Q: What chemical problem does this site pose?

A: The target, a DUF3991 domain-containing protein from Bacillota, mixes greasy side chains with charged loops and exposed backbone. A binder has to cover the nonpolar surface while finding partners for the polar groups it buries. Structures and outcomes here all come from computation, not measurement.

Q: The target sequence is: SFVEAVETLMGKTAVMPSVTVKPKQKTEPKILLLPDKSASTDKITEYLFGRGIDYAIIQYCINKGLIFESLRYHNLVCVGFDEKNIPRYASYRATNDRRVLGDCSGSDKHYSFRIADSDSGTVHLFECAIDLLSYATLEKMAGRDWRKDNLVSLAGVYLPKERIEDSTTPAALV

The starting design, a 64-residue minibinder, is: NVDKLIDKALEILRKLGYSDDNDATLEFSDSDEEEDDDYDFSKLSGEEKKKLFEKRIKRIKIKV

Co-folded model of the target and the binder:
Amino acid sequence: SFVEAVETLMGKTAVMPSVTVKPKQKTEPKILLLPDKSASTDKITEYLFGRGIDYAIIQYCINKGLIFESLRYHNLVCVGFDEKNIPRYASYRATNDRRVLGDCSGSDKHYSFRIADSDSGTVHLFECAIDLLSYATLEKMAGRDWRKDNLVSLAGVYLPKERIEDSTTPAALV
Amino acid sequence: NVDKLIDKALEILRKLGYSDDNDATLEFSDSDEEEDDDYDFSKLSGEEKKKLFEKRIKRIKIKV
């Protein structure tokens, strides 16, 4: 079962009893602490465009509140929403040459950054939001509907380089 | 329902050992590196941009 799998991943007798089921018995979500929004999105737009992300996709994300520029440090903030459109996750990263990256306090990694409004039974998983947006850009460049499938970035998970394909391992087949 | 689809996909990843919740050292990804291979986008062809992105992107596709 899922509980048994989680216990195995945590190893030994390190049991995760009541916390393996979501929600974790809590009646209220964690308090997500978002930085104040800048009125400008120039720094995040310049950053993402310089990373090769399509301008229309950048604007889509800004208009949906999926990304915003923080007021104090002009970080790129990438927001994950739950099924009720409540922000439950946010990552931040510097838009300059500093290597700043992290999750905002109170983030629930289950609701990591995603663009997932499709009726398709297909999910594309990425290590970070920039990879997700890069893939969307490639789809748009090829003339395809970049929103035809569900795109989800992962929080706190590395993908092995040698296993990145359109098909996953046999256990991930549909 | 998309939320259930995503939950299923994440469960599959955990079963395969790809997920490591709450590990503080997980942000060393090649896709996060800013290397000297930055190019002015006014100089990149669509084919060059495609090659750069295909090298950068780590993706797993799951059908449920």
């Amino acid at each position: 079962s899922f509980v048994e799998a989680v216990e195995t991943l945590m190893g030994k007798t390190a049991v995760m009893p009541s916390v393996t089921v979501k929600p974790k018995q809590k009646t209220e979500p964690k308090i997500l602490l978002l930085p104040d929004k800048s009125a400008s999105t120039d720094k995040i737009t310049e950053y993402l465009f310089g990373r090769g992300i399509d301008y229309a996709i950048i604007q889509y994300c800004i208009n949906k509140g999926l990304i915003f520029e923080s007021l104090r440090y002009h970080n790129l903030v990438c927001v994950g929403f739950d099924e009720k459109n409540i922000p439950r996750y946010a990552s931040y990263r510097a838009t300059n040459d500093r290597r700043v990256l992290g999750d905002c306090s109170g983030s629930d990694k289950h609701y990591s950054f995603r663009i997932a409004d499709s009726d398709s039974g297909t999910v594309h998983l990425f290590e970070c939001a920039i990879d997700l947006l890069s893939y969307a850009t490639l789809e748009k460049m090829a003339g395809r509907d970049w929103r035809k499938d569900n795109l989800v970035s992962l929080a706190g998970v590395y993908l092995p380089k040698e296993r990145i394909e359109d098909s996953t391992t046999p256990a991930a087949l549909v | 329902n998309v939320d259930k689809l995503i939950d299923k996909a994440l469960e599959i990843l955990r079963k395969l050992g790809y997920s490591d919740d709450n590990d503080a050292t997980l942000e060393f990804s090649d896709s996060d590196e800013e290397e000297d291979d930055d190019y002015d986008f006014s100089k990149l062809s669509g084919e060059e941009k495609k090659k750069l992105f295909e090298k950068r992107i780590k993706r797993i596709k799951i059908k449920v």

How does it sit?

A: Its first helix lies against target R114, V123 and L125. A long loop leads to a second helix near target L138, and a final strand pairs with the target's backbone.

Q: Does S42T improve complementarity with the target?

A: No, predicted binding is unchanged. In the binder's long loop, S42 has no consistent partner, while threonine reaches target F49. The binder also moves and its K58 leaves target L159, so one contact may offset the other. The start remains the incumbent.

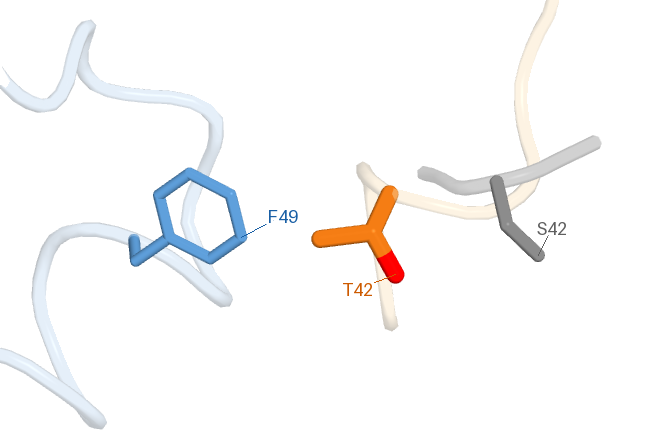
S42T beside target F49, with the old side chain in gray, the new one in orange and target residues in blue. Each close-up shows one of several predicted models, with close polar atoms joined by dashes; the discussion ignores those that don't recur across predictions.

Q: What's the effect of V2P+Y39I?

A: Positive, as modelled, and this becomes the incumbent. At the start of the first helix, where proline is easily accommodated, position 2 trades target A116 for D117. Loop residue 39, previously unengaged, now grazes target G50. The binder repositions too, and neither change can be credited alone.

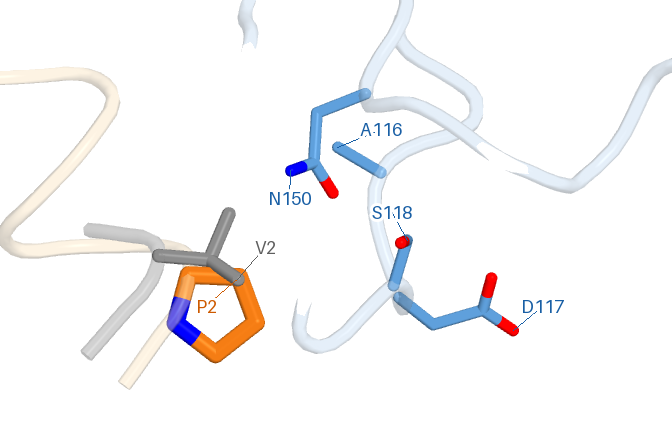
V2P near target A116, D117, S118 and N150.

Q: Does binding get worse or better with D30T+F41Y?

A: Most likely neither, by prediction. Binder D30 only brushes target R93, L101 and C128, so threonine gives up little by disengaging. Further along the loop, Y41 keeps phenylalanine's backbone hydrogen bond to target G50. Neither change is kept.

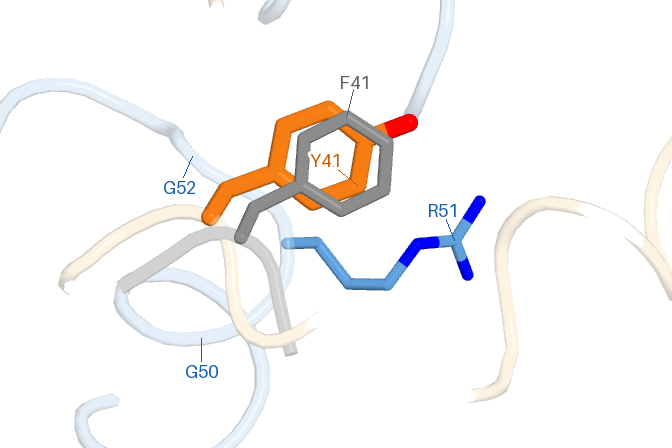
F41Y with target G50, R51 and G52.

Q: Is binding preserved with E54D?

A: Yes, essentially, in the prediction. This second-helix position only skims target L138 with either acid, so shortening it probably matters little. The incumbent stays.

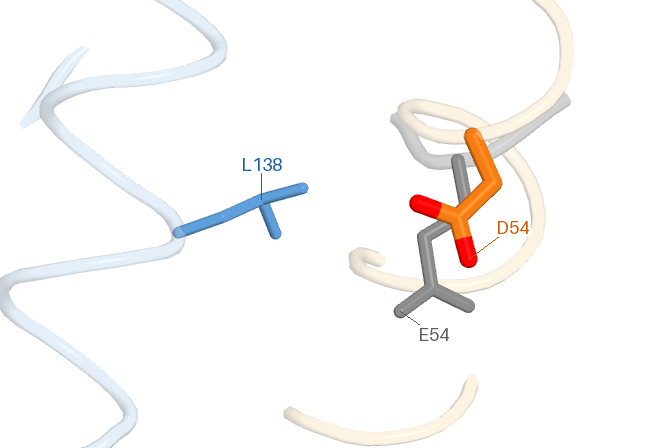
E54D next to target L138.

Q: Does F41Y alone improve the fit?

A: No, computed binding is about the same, and F41 stays. Either ring rests against target R51 and G52, and the bond to G50 uses backbone, leaving the added hydroxyl no evident job.

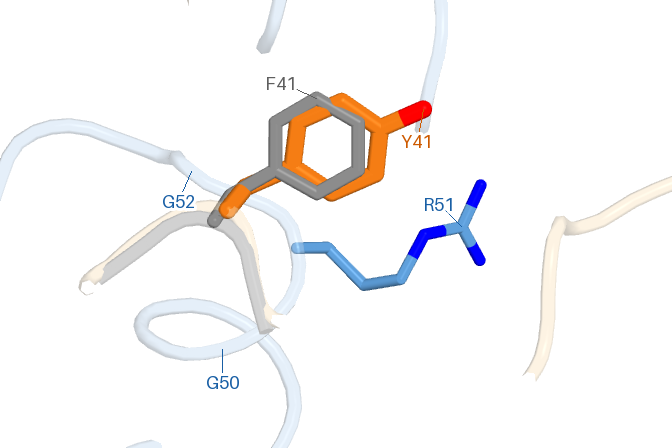
F41Y against target G50, R51 and G52.

Q: What's the effect of F41Y+E54Q?

A: Neutral, as predicted. Binder Y41 repeats the same contacts, and Q54 is as marginal to target L138 as glutamate is, suggesting that the charge contributes little. The incumbent stands.

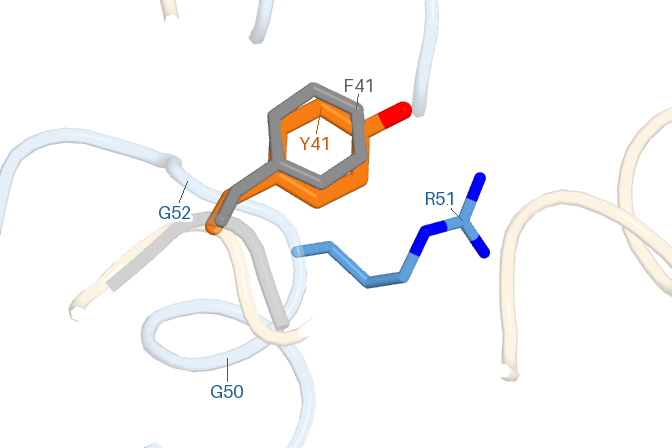
F41Y alongside target G50, R51 and G52.

Q: Worse or better with D3Y?

A: Better, the prediction says, and it is carried forward. In the first helix, D3 puts a negative charge close to target E83. Tyrosine removes that pairing, hydrogen-bonds to the backbone of target F81 and D82, and also contacts E83, Y111 and R114. Relieved repulsion and a broader contact surface probably both help.

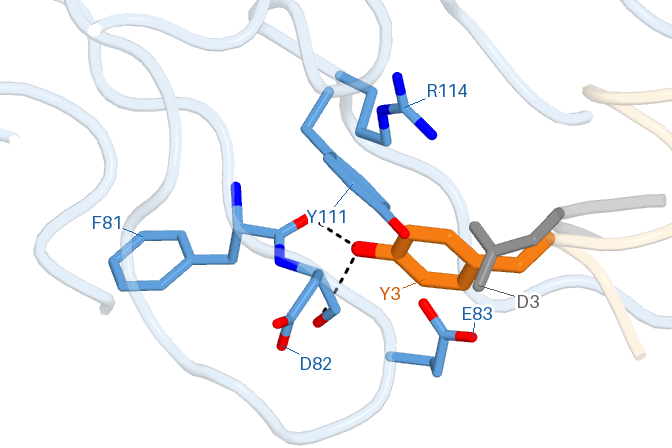
D3Y among target F81, D82, E83, Y111 and R114.

Q: Is binding preserved with L5E?

A: Preserved and improved, as modelled, so E5 joins the incumbent. Both side chains touch target G121 from the first helix, which leaves the gain unexplained locally. It may arise elsewhere: binder I6 reaches target N150, binder I12 meets target L173, and binder Y18 hydrogen-bonds to the backbone of target A155.

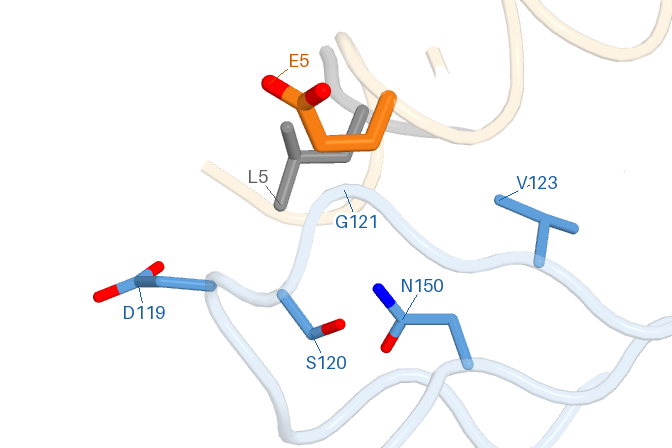
L5E near target D119, S120, G121, V123 and N150.

Q: Does G17F+F41N+R59P+K61W improve complementarity?

A: No, predicted binding is far worse, and the variant is dropped. Just before the final strand, binder R59 hydrogen-bonds to target H124 and lies across F126 and Y135; proline does none of this. Binder W61 loses lysine's contacts with target T122 and H124. In the loop, F17 finds target F2, while N41 loses target G52. Losses around the strand are a plausible cause, but the four changes cannot be separated.

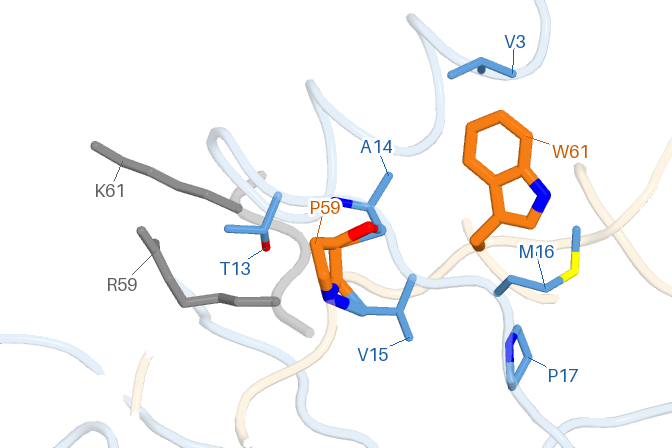
K61W and R59P, with the old binder laid onto the new pose, near target V3 and T13 to P17.

Q: What's the effect of E5Y?

A: Neutral, by computation. Tyrosine extends the contact from target G121 to D119 and S120, but covering more of this small, polar loop brings no evident reward. E5 stays.

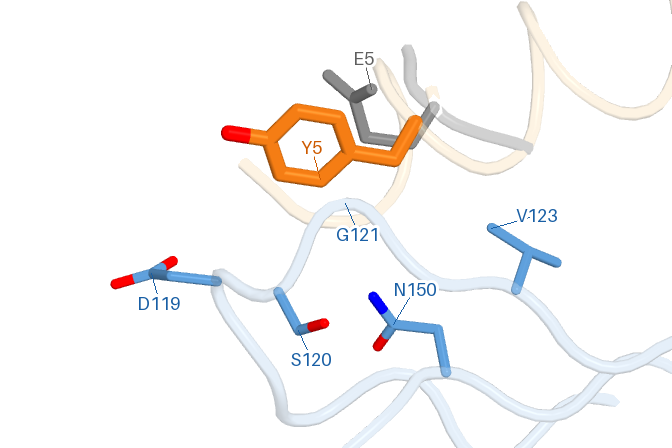
E5Y with target D119, S120, G121, V123 and N150.

Q: Does L13M make binding worse or better?

A: Most likely neither, as modelled. This first-helix residue keeps target L125 and exchanges L154 for Y158. The patch seems to accept either nonpolar side chain, and L13 remains.

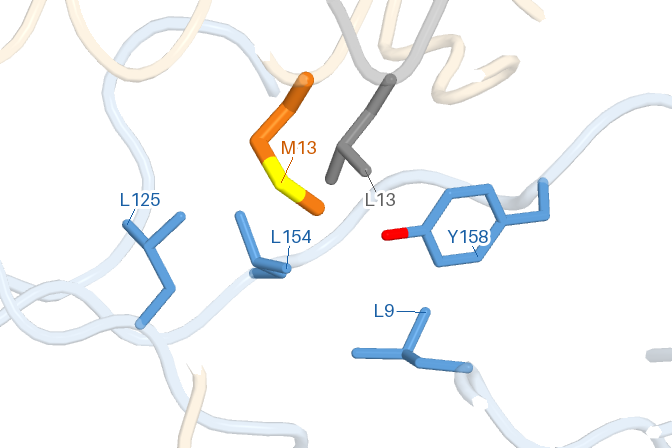
L13M among target L9, L125, L154 and Y158.

Q: Is binding preserved with D30E?

A: Yes, it is predicted to hold about level. The longer acid leaves target R99, forms a salt bridge with R93 and touches L101. Meanwhile binder I12 and Y18 lose their links to target L173 and A155, perhaps cancelling any benefit. D30 stays.

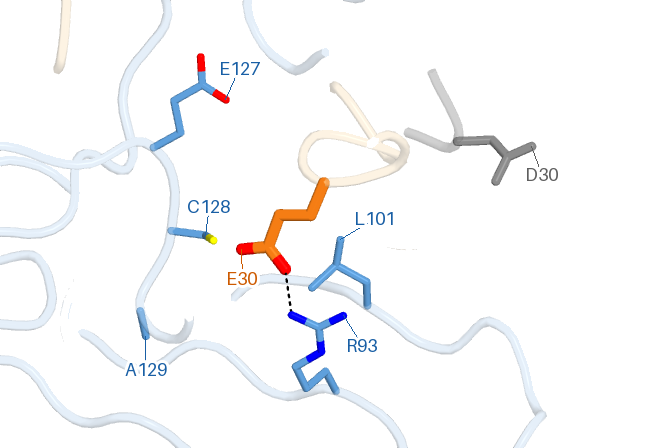
D30E, with the old binder laid onto the new pose, near target R93, L101, E127, C128 and A129.

Q: Does N1H+S19F+R59K+I60Y give a better fit?

A: No, computed binding falls sharply, and the incumbent stays. Binder K59 retains arginine's contacts, and position 1 remains peripheral. Binder F19 touches target V157 but loses serine's backbone bond to it. On the strand, Y60 keeps target L125 and gains L154 and a hydrogen bond to E127, yet abandons isoleucine's contacts with F2 and V6. The ring may suit that space poorly, though it is not tested alone.

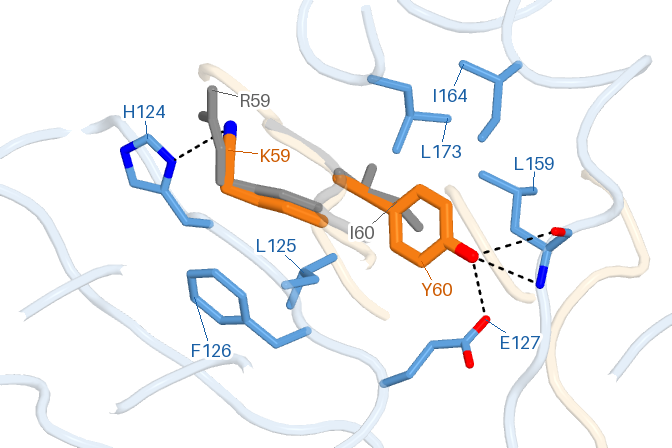
I60Y and R59K near target H124, L125, F126, E127 and L159.

Q: What's the effect of T25Y+I60F?

A: Negative, in the prediction, so both are discarded. Loop position 25 makes only glancing contacts either way. Binder F60 keeps its backbone bond to target L125 and reaches L159, but also loses F2 and V6. Two rings losing the same contacts suggest that branched isoleucine fits better, although T25Y could contribute.

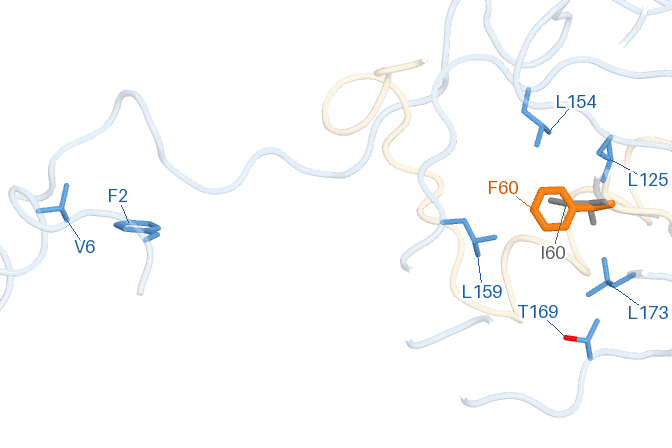
I60F among target F2, V6, L125, L154 and L159.

Q: Worse or better with Y18K+R59L?

A: Worse, according to the prediction, and neither is kept. Just past the first helix, Y18 contacts target L154, G156 and Y158 and hydrogen-bonds to the backbone of A155 and G156; lysine holds none of these. Binder L59 still covers target F126 and Y135, but its side chain cannot hydrogen-bond to H124. Either loss could be responsible.

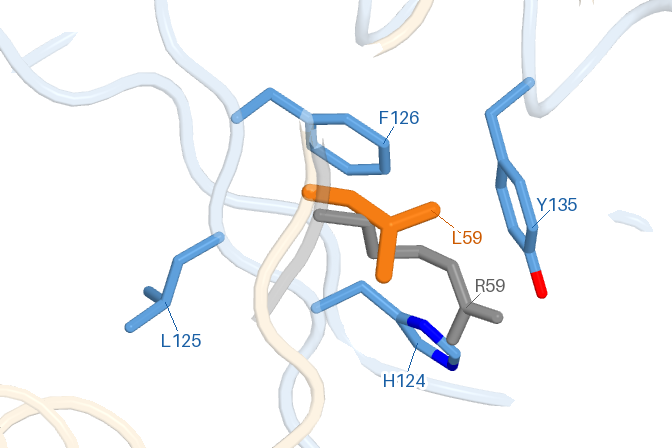
R59L with target H124, L125, F126 and Y135.

Q: Is binding preserved with D30S+K49L?

A: Yes, essentially, as modelled. Binder S30 gives up target R99 and just grazes E127. In the second helix, L49 still touches target G52 but loses lysine's hydrogen bond to it and the contact with M141. Those interactions appear dispensable here. The incumbent is unchanged.

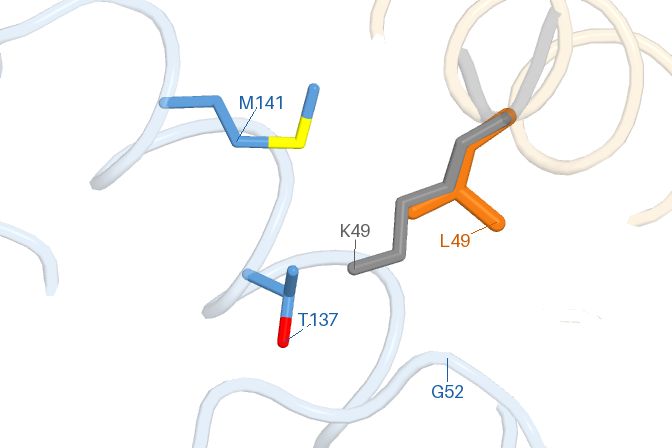
K49L near target G52, T137 and M141.

Q: Does F28I+E54L+I57D+K61F improve complementarity?

A: No, predicted binding is much weaker, and the variant is set aside. Binder I57, just after the second helix, nestles against target F126, S134 and Y135, whereas aspartate only brushes Y135. Binder I28 loses target L101, L54 remains marginal, and F61 trades target T122 for A171. Placing a charge by an aromatic patch is a likely cost, though not an isolated one.

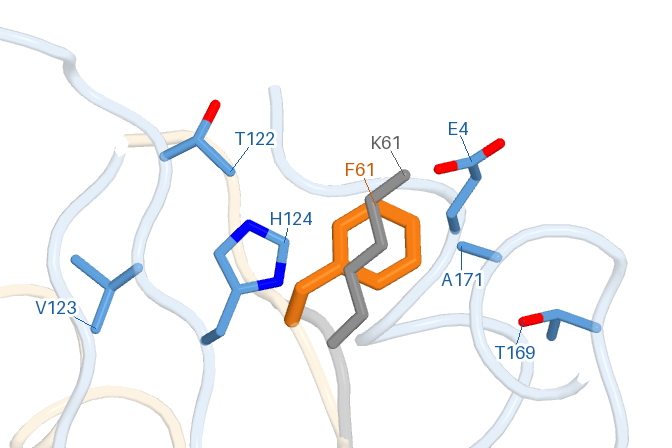
K61F near target E4, T122, V123, H124, T169 and A171.

Q: What does E5Y+E33I+K49R+F53L do?

A: Positive, by prediction, and it becomes the incumbent. Binder Y5 spreads over target D119 to G121 and now hydrogen-bonds to the backbone of D119. In the loop, I33 swaps a salt bridge with target R93 for contact with R99. Binder R49 keeps the bond to target G52, while L53, also in the second helix, retains G52, T137 and L138 but releases S134. Since E5Y alone is neutral, the gain probably needs at least one of the others.

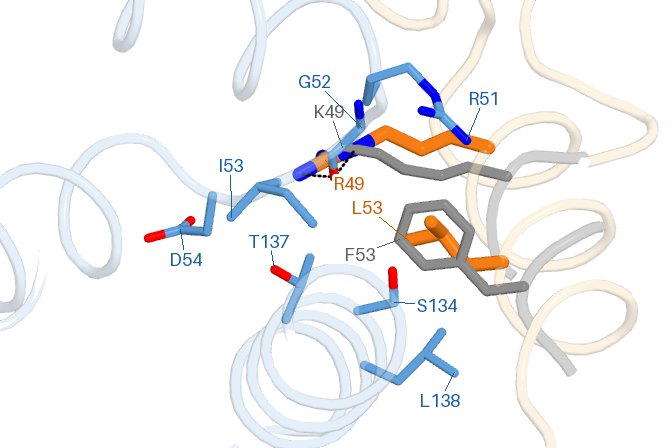
F53L and K49R near target R51, G52, S134, T137 and L138.

Q: Which design is best overall?

A: This last one, carrying V2P, D3Y, L5Y, E33I, Y39I, K49R and F53L. Its predicted binding is far better than the start's, and its interface is modelled with confidence.

Its sequence is: NPYKYIDKALEILRKLGYSDDNDATLEFSDSDIEEDDDIDFSKLSGEERKKLLEKRIKRIKIKV

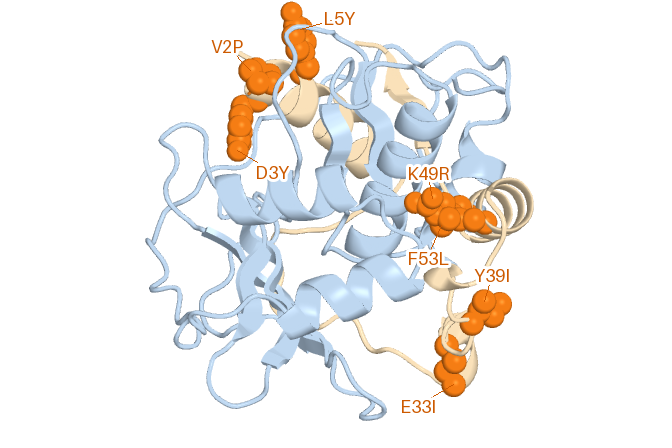
The final complex, with the target in pale blue, the binder in pale orange and side chains that differ from the start as orange spheres.

Q: What does this target want from a binder?

A: The predictions favor tyrosine at binder position 3, reaching the backbone of target F81 and D82, and nonpolar residues at 6 and 13 against target V123 and L125. Position 5 does as well with glutamate as with tyrosine, both apparently ahead of leucine.

Evidence from combined changes favors keeping binder Y18 by target L154 and G156, I57 on target F126 and Y135, a long hydrogen-bond donor at 59 for target H124, and isoleucine at 60, in a strand paired with target G121, V123 and L125. The best design also sets binder L53 against target L138 and surrounds target R51 with loop acids. Binder positions 30, 42 and 54 look tolerant, and 41 accepts phenylalanine or tyrosine.

The predictions argue against an acid beside target E83 and, less certainly, against charged replacements at binder 18 or 57, proline at 59 and aromatic rings at 60 or 61.